Mutating a minibinder against a bacterial tetratricopeptide repeat protein

The target, a bacterial tetratricopeptide repeat protein or one domain of it: MAQLSDEAHNRIQILCKMGDSLAKQGQYPAALQQYWAAWDLLPEPQTDWEAATWVLAAIGDANFLGGDYVAGRDNLSMAMHCPNAIGNPFLHLRLGQCQFELGNLERAADELARAYMGGRSDIFEGADKYFAFLKTRLQPPPGGW

The starting design, a 63-residue minibinder: MISYKDLLKLIDSDDYELIDVSKEVLSNIDSEPEAYKEDDNYVYYLGRTKDGKIVPFSLKKKQ

Predicted complex (target, then binder):
């Protein structure tokens, strides 16, 4: 896996921190503007970089929180082709949430189950609706919930 | 994808340990659970029962 220059890495981090600050204020379109600027700094093919995973995670998070579930589904699906993404419980949680809101309940259940495997019940803190849904589709673990 | 029969062979070998699911539940899954991730220590699967419940489980590599 090729390494980013320190300069590119630092610029990406600055843009993502600006995006994070805007997202914290609920300004999701402005946050996304910063995150996409960070994405544009990645050399092609952009999906090969470890930074691609966490930039797309931030984008998908802002898409979900801003109610753009189509964009969230698409960007988090792209993230799954980036390094260390598959099995990351946060990525699976957000993708599952987007799929749920889009009415894709079978895909939602699969992604939420993958999130549960990596983060158990703790990752669903603040996401009670999605965990309740998962429990209707998931074989209970040994010993119960 | 792995067949239920081949999965049983892996479980019965000295090389793997079944994690997060009982053998009884596993015997009721669909015949081809799909591995979605493998790391140095585990292979991770989602299976499904005949009534449609998702059965997440893993095989721990003993060596």
């Amino acid at each position: 896996m090729a390494q980013l220059s320190d300069e590119a890495h630092n610029r990406i981090q600055i843009l993502c921190k600006m995006g994070d600050s805007l997202a914290k204020q609920g300004q999701y379109p402005a946050a996304l503007q910063q995150y996409w600027a960070a994405w544009d700094l990645l050399p092609e093919p952009q999906t090969d970089w470890e930074a691609a995973t966490w930039v797309l995670a931030a984008i998908g998070d802002a898409n979900f929180l801003g109610g753009d579930y189509v964009a969230g589904r698409d960007n988090l699906s792209m993230a799954m082709h980036c390094p260390n993404a598959i099995g990351n419980p946060f990525l699976h949680l957000r993708l599952g949430q987007c799929q749920f809101e889009l009415g894709n309940l079978e895909r939602a259940a699969d992604e939420l189950a993958r999130a549960y495997m990596g983060g158990r019940s703790d990752i669903f803190e603040g996401a009670d609706k999605y965990f309740a849904f998962l429990k209707t589709r998931l074989q209970p673990p040994p010993g119960g919930w | 994808m792995i067949s239920y029969k081949d999965l049983l062979k892996l479980i019965d070998s000295d090389d793997y340990e079944l994690i997060d699911v009982s053998k009884e539940v596993l015997s009721n899954i669909d015949s081809e659970p799909e591995a979605y991730k493998e790391d140095d220590n585990y292979v991770y699967y989602l299976g499904r029962t005949k009534d449609g419940k998702i059965v997440p489980f893993s095989l721990k590599k003993k060596q």

The site on the target combines helical residues (A109, D110, A113, R114, M117 and K135 to R137) with loop residues (I86, G87, R120, L138, Q139, P141 and P142). The binder meets it mainly through strands 2, 3 and 4. All structures and outcomes here are computed predictions, not measurements. Each trial mutates the working design, the best binder so far, and is compared with it.

With E34D and L46V, the modelled complex seems about as tightly bound, and the working design stays. On strand 2, D34 forms a salt bridge with target R114, where E34 had no steady partner. On strand 3, the smaller V46 still lies against R114 but loses target D110, and binder R48 loses its bridge to target E106. Gains and losses may cancel.

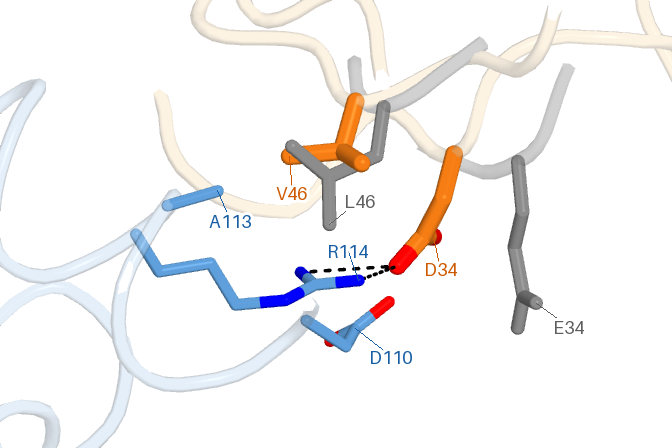
L46V and E34D near target D110, A113 and R114, with old side chains gray, new ones orange and target residues blue. Only one of the repeated predictions is pictured each time, with dashes for its possible hydrogen bonds; a bond that most other predictions lack is treated as absent in the text.

Next comes D12N with I54L, which is predicted to bind worse and is dropped. Position 12, in helix 1, has no steady target contact. On strand 4, L54 keeps the nonpolar contacts with target A109 and L138 and the backbone hydrogen bonds to R137 and Q139. Binder R48 loses its bridge to target D110 and K37 leaves target I86, which may account for the decline.

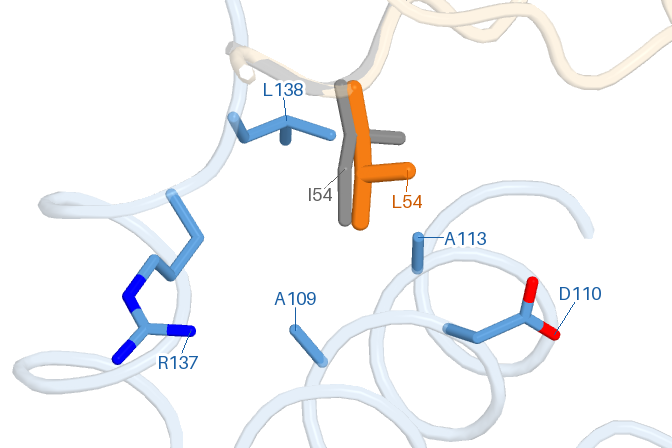
I54L beside target A109, D110, A113, R137 and L138.

For D20M, Y36F, P56E and F57Y, the computed outcome is strongly negative, and none is kept. The binder cannot be placed reliably, so any explanation rests on the old contacts. Methionine cannot replace the salt bridge from loop residue D20 to target R120, and E56 would bring a charge to nonpolar target M117 and L138.

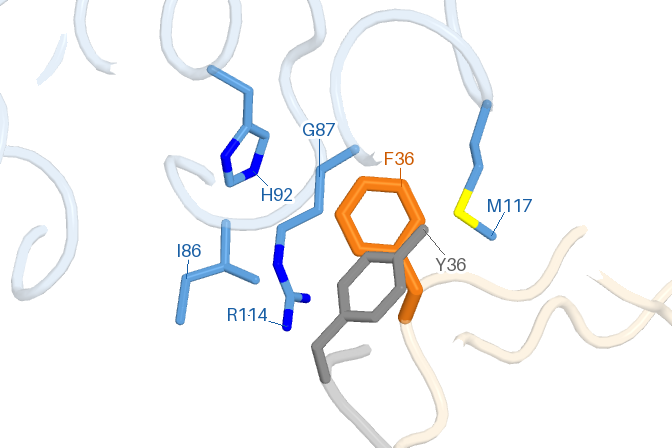
Y36F with target I86, G87, H92, R114 and M117.

The I54L and P56A variant is a stronger predicted binder and becomes the working design. L54 again preserves its contacts, while A56, also on strand 4, touches target M117 but gives up L138. Binder E34 gains a salt bridge to target R114, though the R48 bridge to D110 and the V55 contact with Q139 go. Alanine supplies the backbone NH that proline lacks and may suit the strand better, but it is not tested alone.

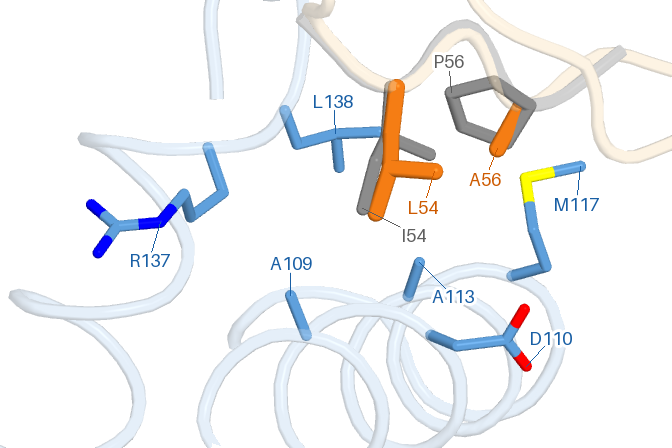
I54L and P56A among target A109, D110, A113, M117, R137 and L138.

With D20Q, Y36Q, K53F and F57M, the predicted complex seems far more loosely bound, so the set is discarded. No dependable pose emerges. Position 20 again loses the charge that pairs with target R120, and position 36 loses the ring lying against target R114. Either could matter, as could the two strand 4 mutations.

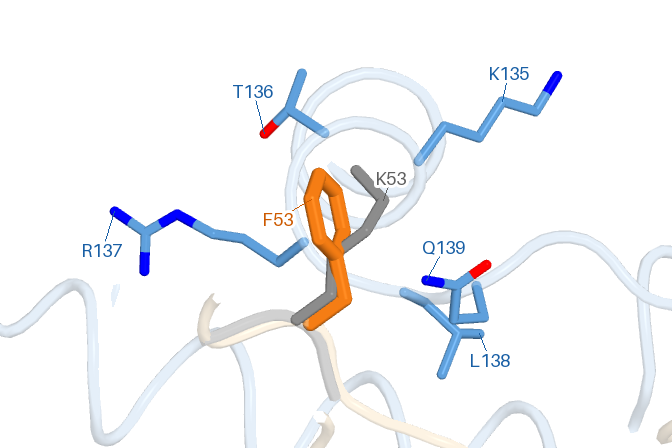
K53F beside target K135 through Q139.

Now take P33A with K37Y: it is predicted to bind better, and both are carried forward. Loop position 33 makes no steady contact either way. On strand 2, Y37 rests against target G87 as lysine did, and binder Y44 on strand 3 newly meets target M117. A flat ring may cover the backbone at a glycine well, though the credit could also belong to A33.

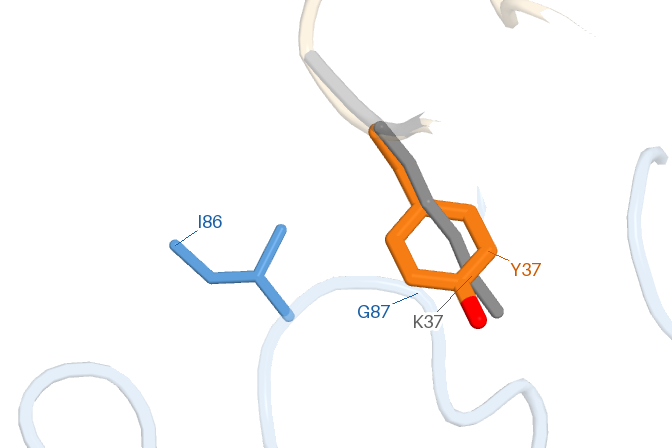
K37Y beside target I86 and G87.

For S22I and E34D, the computed outcome is sharply negative, and the working design stands. Loop residue I22 settles against target P142, which serine only grazed, but D34 loses the salt bridge to target R114. Aspartate did make that bridge in the first trial, so its shorter reach seems to matter only in some settings.

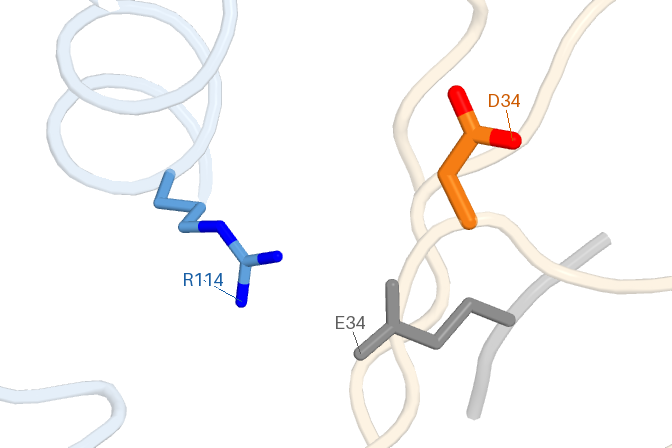
E34D facing target R114.

The K5E, D12N, I29L and Y36F variant is a stronger predicted binder, and it becomes the working design. Positions 5, 12 and 29 have no steady target contact. F36 keeps target R114 and adds M117, plausibly because a ring without a hydroxyl suits methionine. Binder V55 regains target Q139, while K53 loosens from R137, L138 and Q139. F36 is the visible candidate, but the distant mutations may contribute.

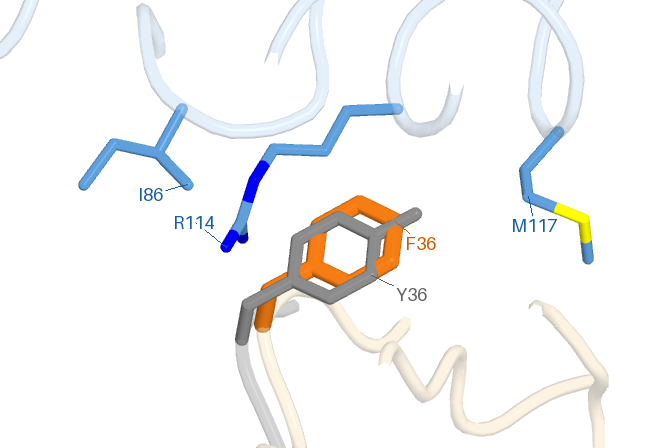
Y36F with target I86, R114 and M117.

With K53S and A56I, the modelled complex seems more loosely bound, and neither is kept. S53 hydrogen-bonds to target Q139, and I56 reaches target A113, Y116, M117 and L138. These added contacts do not explain the decline. Binder L46 loses target D110, so perhaps the larger side chain nudges the sheet out of place.

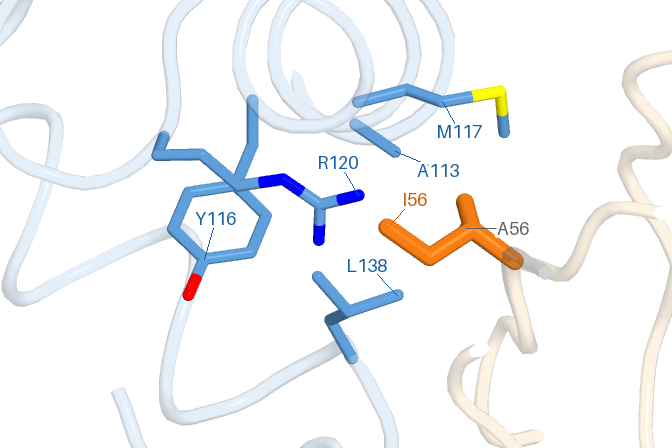
A56I among target A113, Y116, M117, R120 and L138.

The pairing of E34Q with V55F is predicted to bind much worse and is set aside. Neutral Q34 offers target R114 a hydrogen bond in place of a salt bridge. On strand 4, F55 contacts target Q139 just as valine did. The lost charge is a likely cost, although the bulkier ring is not cleared.

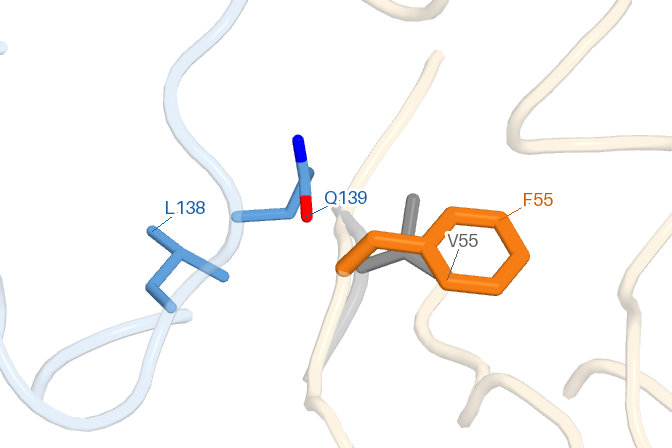
V55F beside target L138 and Q139.

For F36L and Y44S, the computed outcome is heavily negative, leaving the working design unchanged. L36 still meets target R114 and M117, but little S44 scarcely reaches M117, and binder L46 trades target D110 for A113. Removing both rings probably leaves the methionine poorly covered.

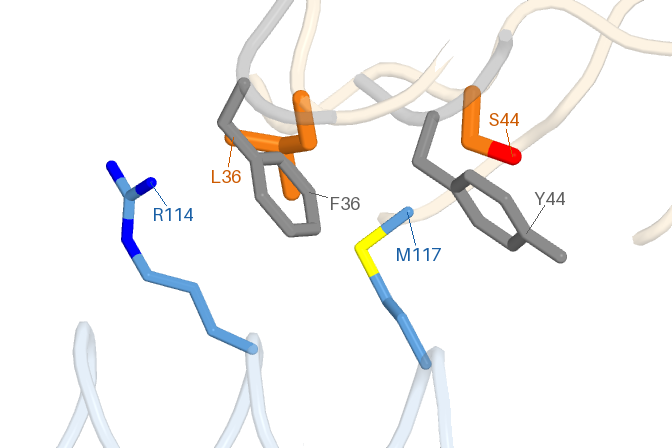
F36L and Y44S near target R114 and M117.

The V21I, E32D, Y44N and A56G variant is a weaker predicted binder and is not retained. In the loops, position 21 still just brushes target P142 and position 32 has no steady partner. N44 keeps contact with target M117 but is smaller and more polar, while G56 hardly reaches it. Again, less nonpolar surface around M117 may be the cost.

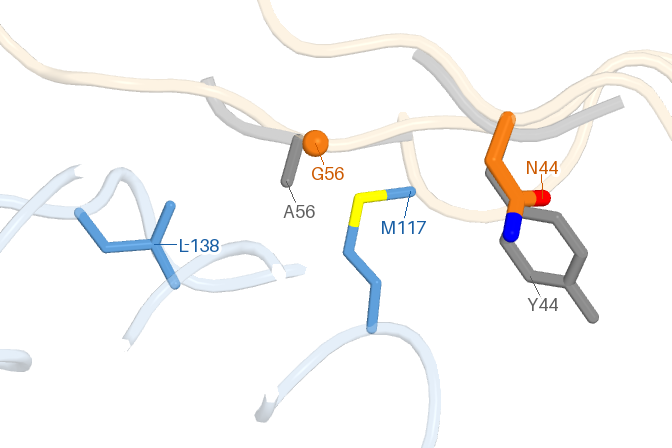
A56G and Y44N near target M117 and L138.

With F36L and L54Y, the predicted complex seems far more loosely bound, and both are rejected. Its geometry is too uncertain to read. L36 was compatible with a defined pose earlier, which casts suspicion on tyrosine as too bulky for the space by target A109 and L138.

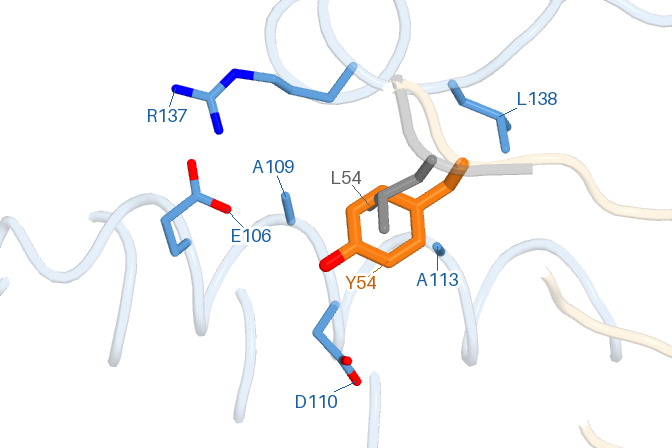
L54Y among target E106, A109, D110, A113, R137 and L138.

The combination Y37K, Y44F, A56S and F57R is predicted to bind far worse and goes no further. The binder has no trustworthy placement. K37 gives up the ring over target G87, and the other three alter residues near target M117, with S56 and R57 adding polarity there. Their effects cannot be separated.

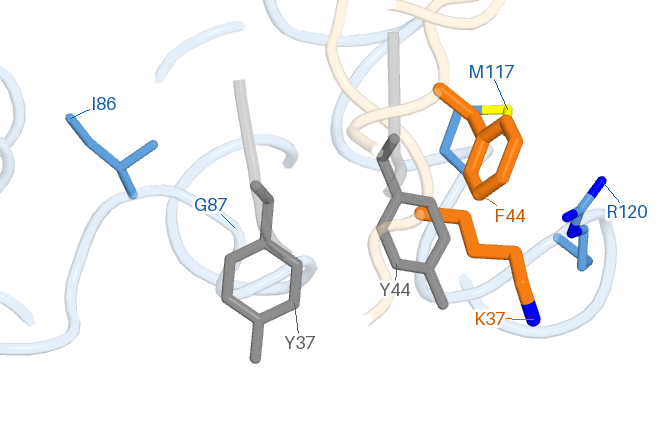
Y37K and Y44F near target I86, G87, M117 and R120, with the variant laid onto the earlier design's pose.

For D20E and E34Y, the computed outcome is strongly negative, and the working design holds. The longer E20 preserves the salt bridge to target R120, whereas Y34 has no steady target contact. Binder Y37 picks up target I86, but this apparently cannot offset the lost bridge to R114.

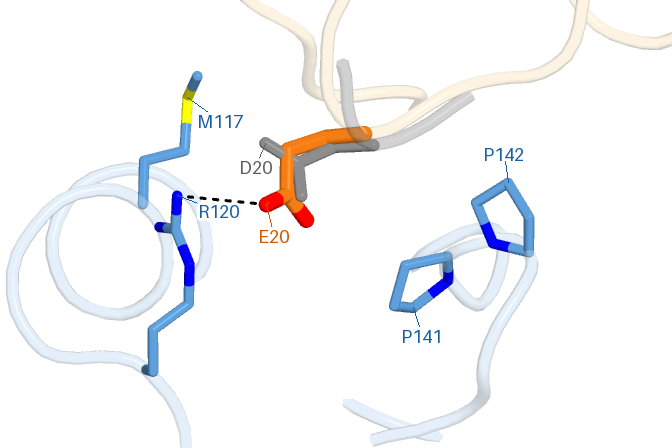
D20E with target M117, R120, P141 and P142.

The K53R and L54G variant is a much weaker predicted binder and is discarded. The pose shifts: G54 makes a backbone hydrogen bond to target Q27, which R53 just skims. Glycine has no side chain to set against target A109 and L138, and its flexibility may also undermine the backbone pairing with R137 and Q139.

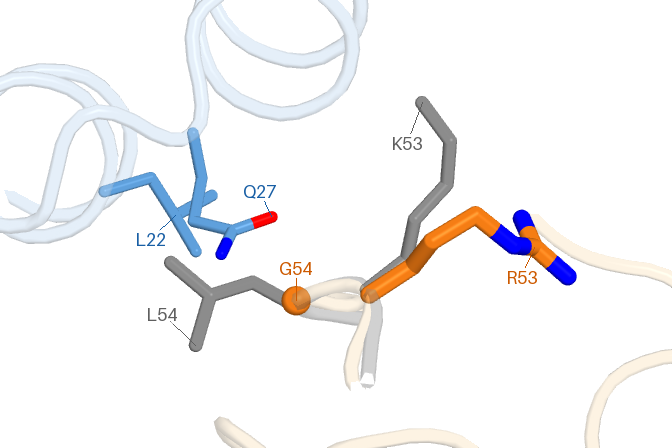
L54G and K53R near target L22 and Q27, with the old binder laid onto the new pose.

With S22Q and E34P, the modelled complex seems far more loosely bound, so neither is adopted. Q22 gains contact with target P142, but P34 loses the bridge to target R114, and proline may also distort strand 2. Every variant that breaks this established bridge fares much worse, though each carries a second mutation.

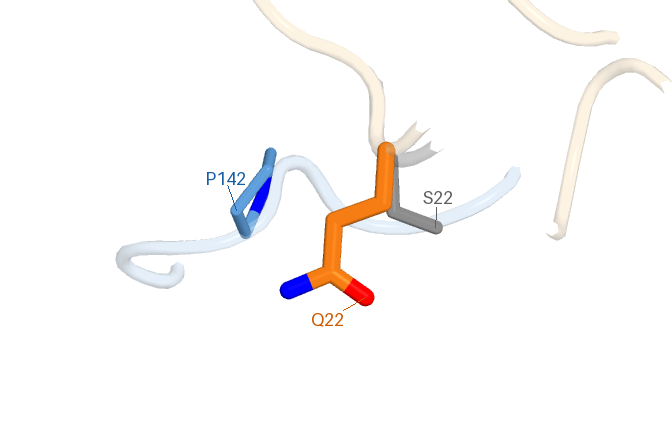
S22Q beside target P142.

The best design overall carries K5E, D12N, I29L, P33A, Y36F, K37Y, I54L and P56A. It has a confidently modelled interface and is predicted to bind far better than the starting design.

Its sequence: MISYEDLLKLINSDDYELIDVSKEVLSNLDSEAEAFYEDDNYVYYLGRTKDGKLVAFSLKKKQ

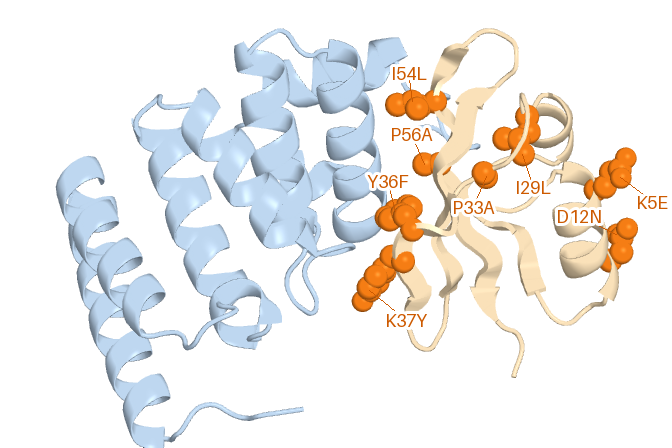
The final complex, with the target pale blue, the binder pale orange and side chains that differ from the start as orange spheres.

The predictions favor a binder whose strand 4 pairs with the backbone of target R137 and Q139, with a medium aliphatic side chain such as L54 against A109 and L138. They favor nonpolar cover for target M117 from the rings of F36 and Y44 and a small A56. They also favor acids facing the target's arginines: E34 for R114 and D20 for R120. Binder Y37 over target G87, L46 against D110 and R114, and V25 and V55 against Q139 complete the interface.

The changes to avoid, each seen only alongside others, are removing either acid, putting glycine or tyrosine at position 54, enlarging or removing the side chain at 56, and placing small polar residues at 44. Extra contacts, such as those with target P142, do not by themselves bring better predicted binding.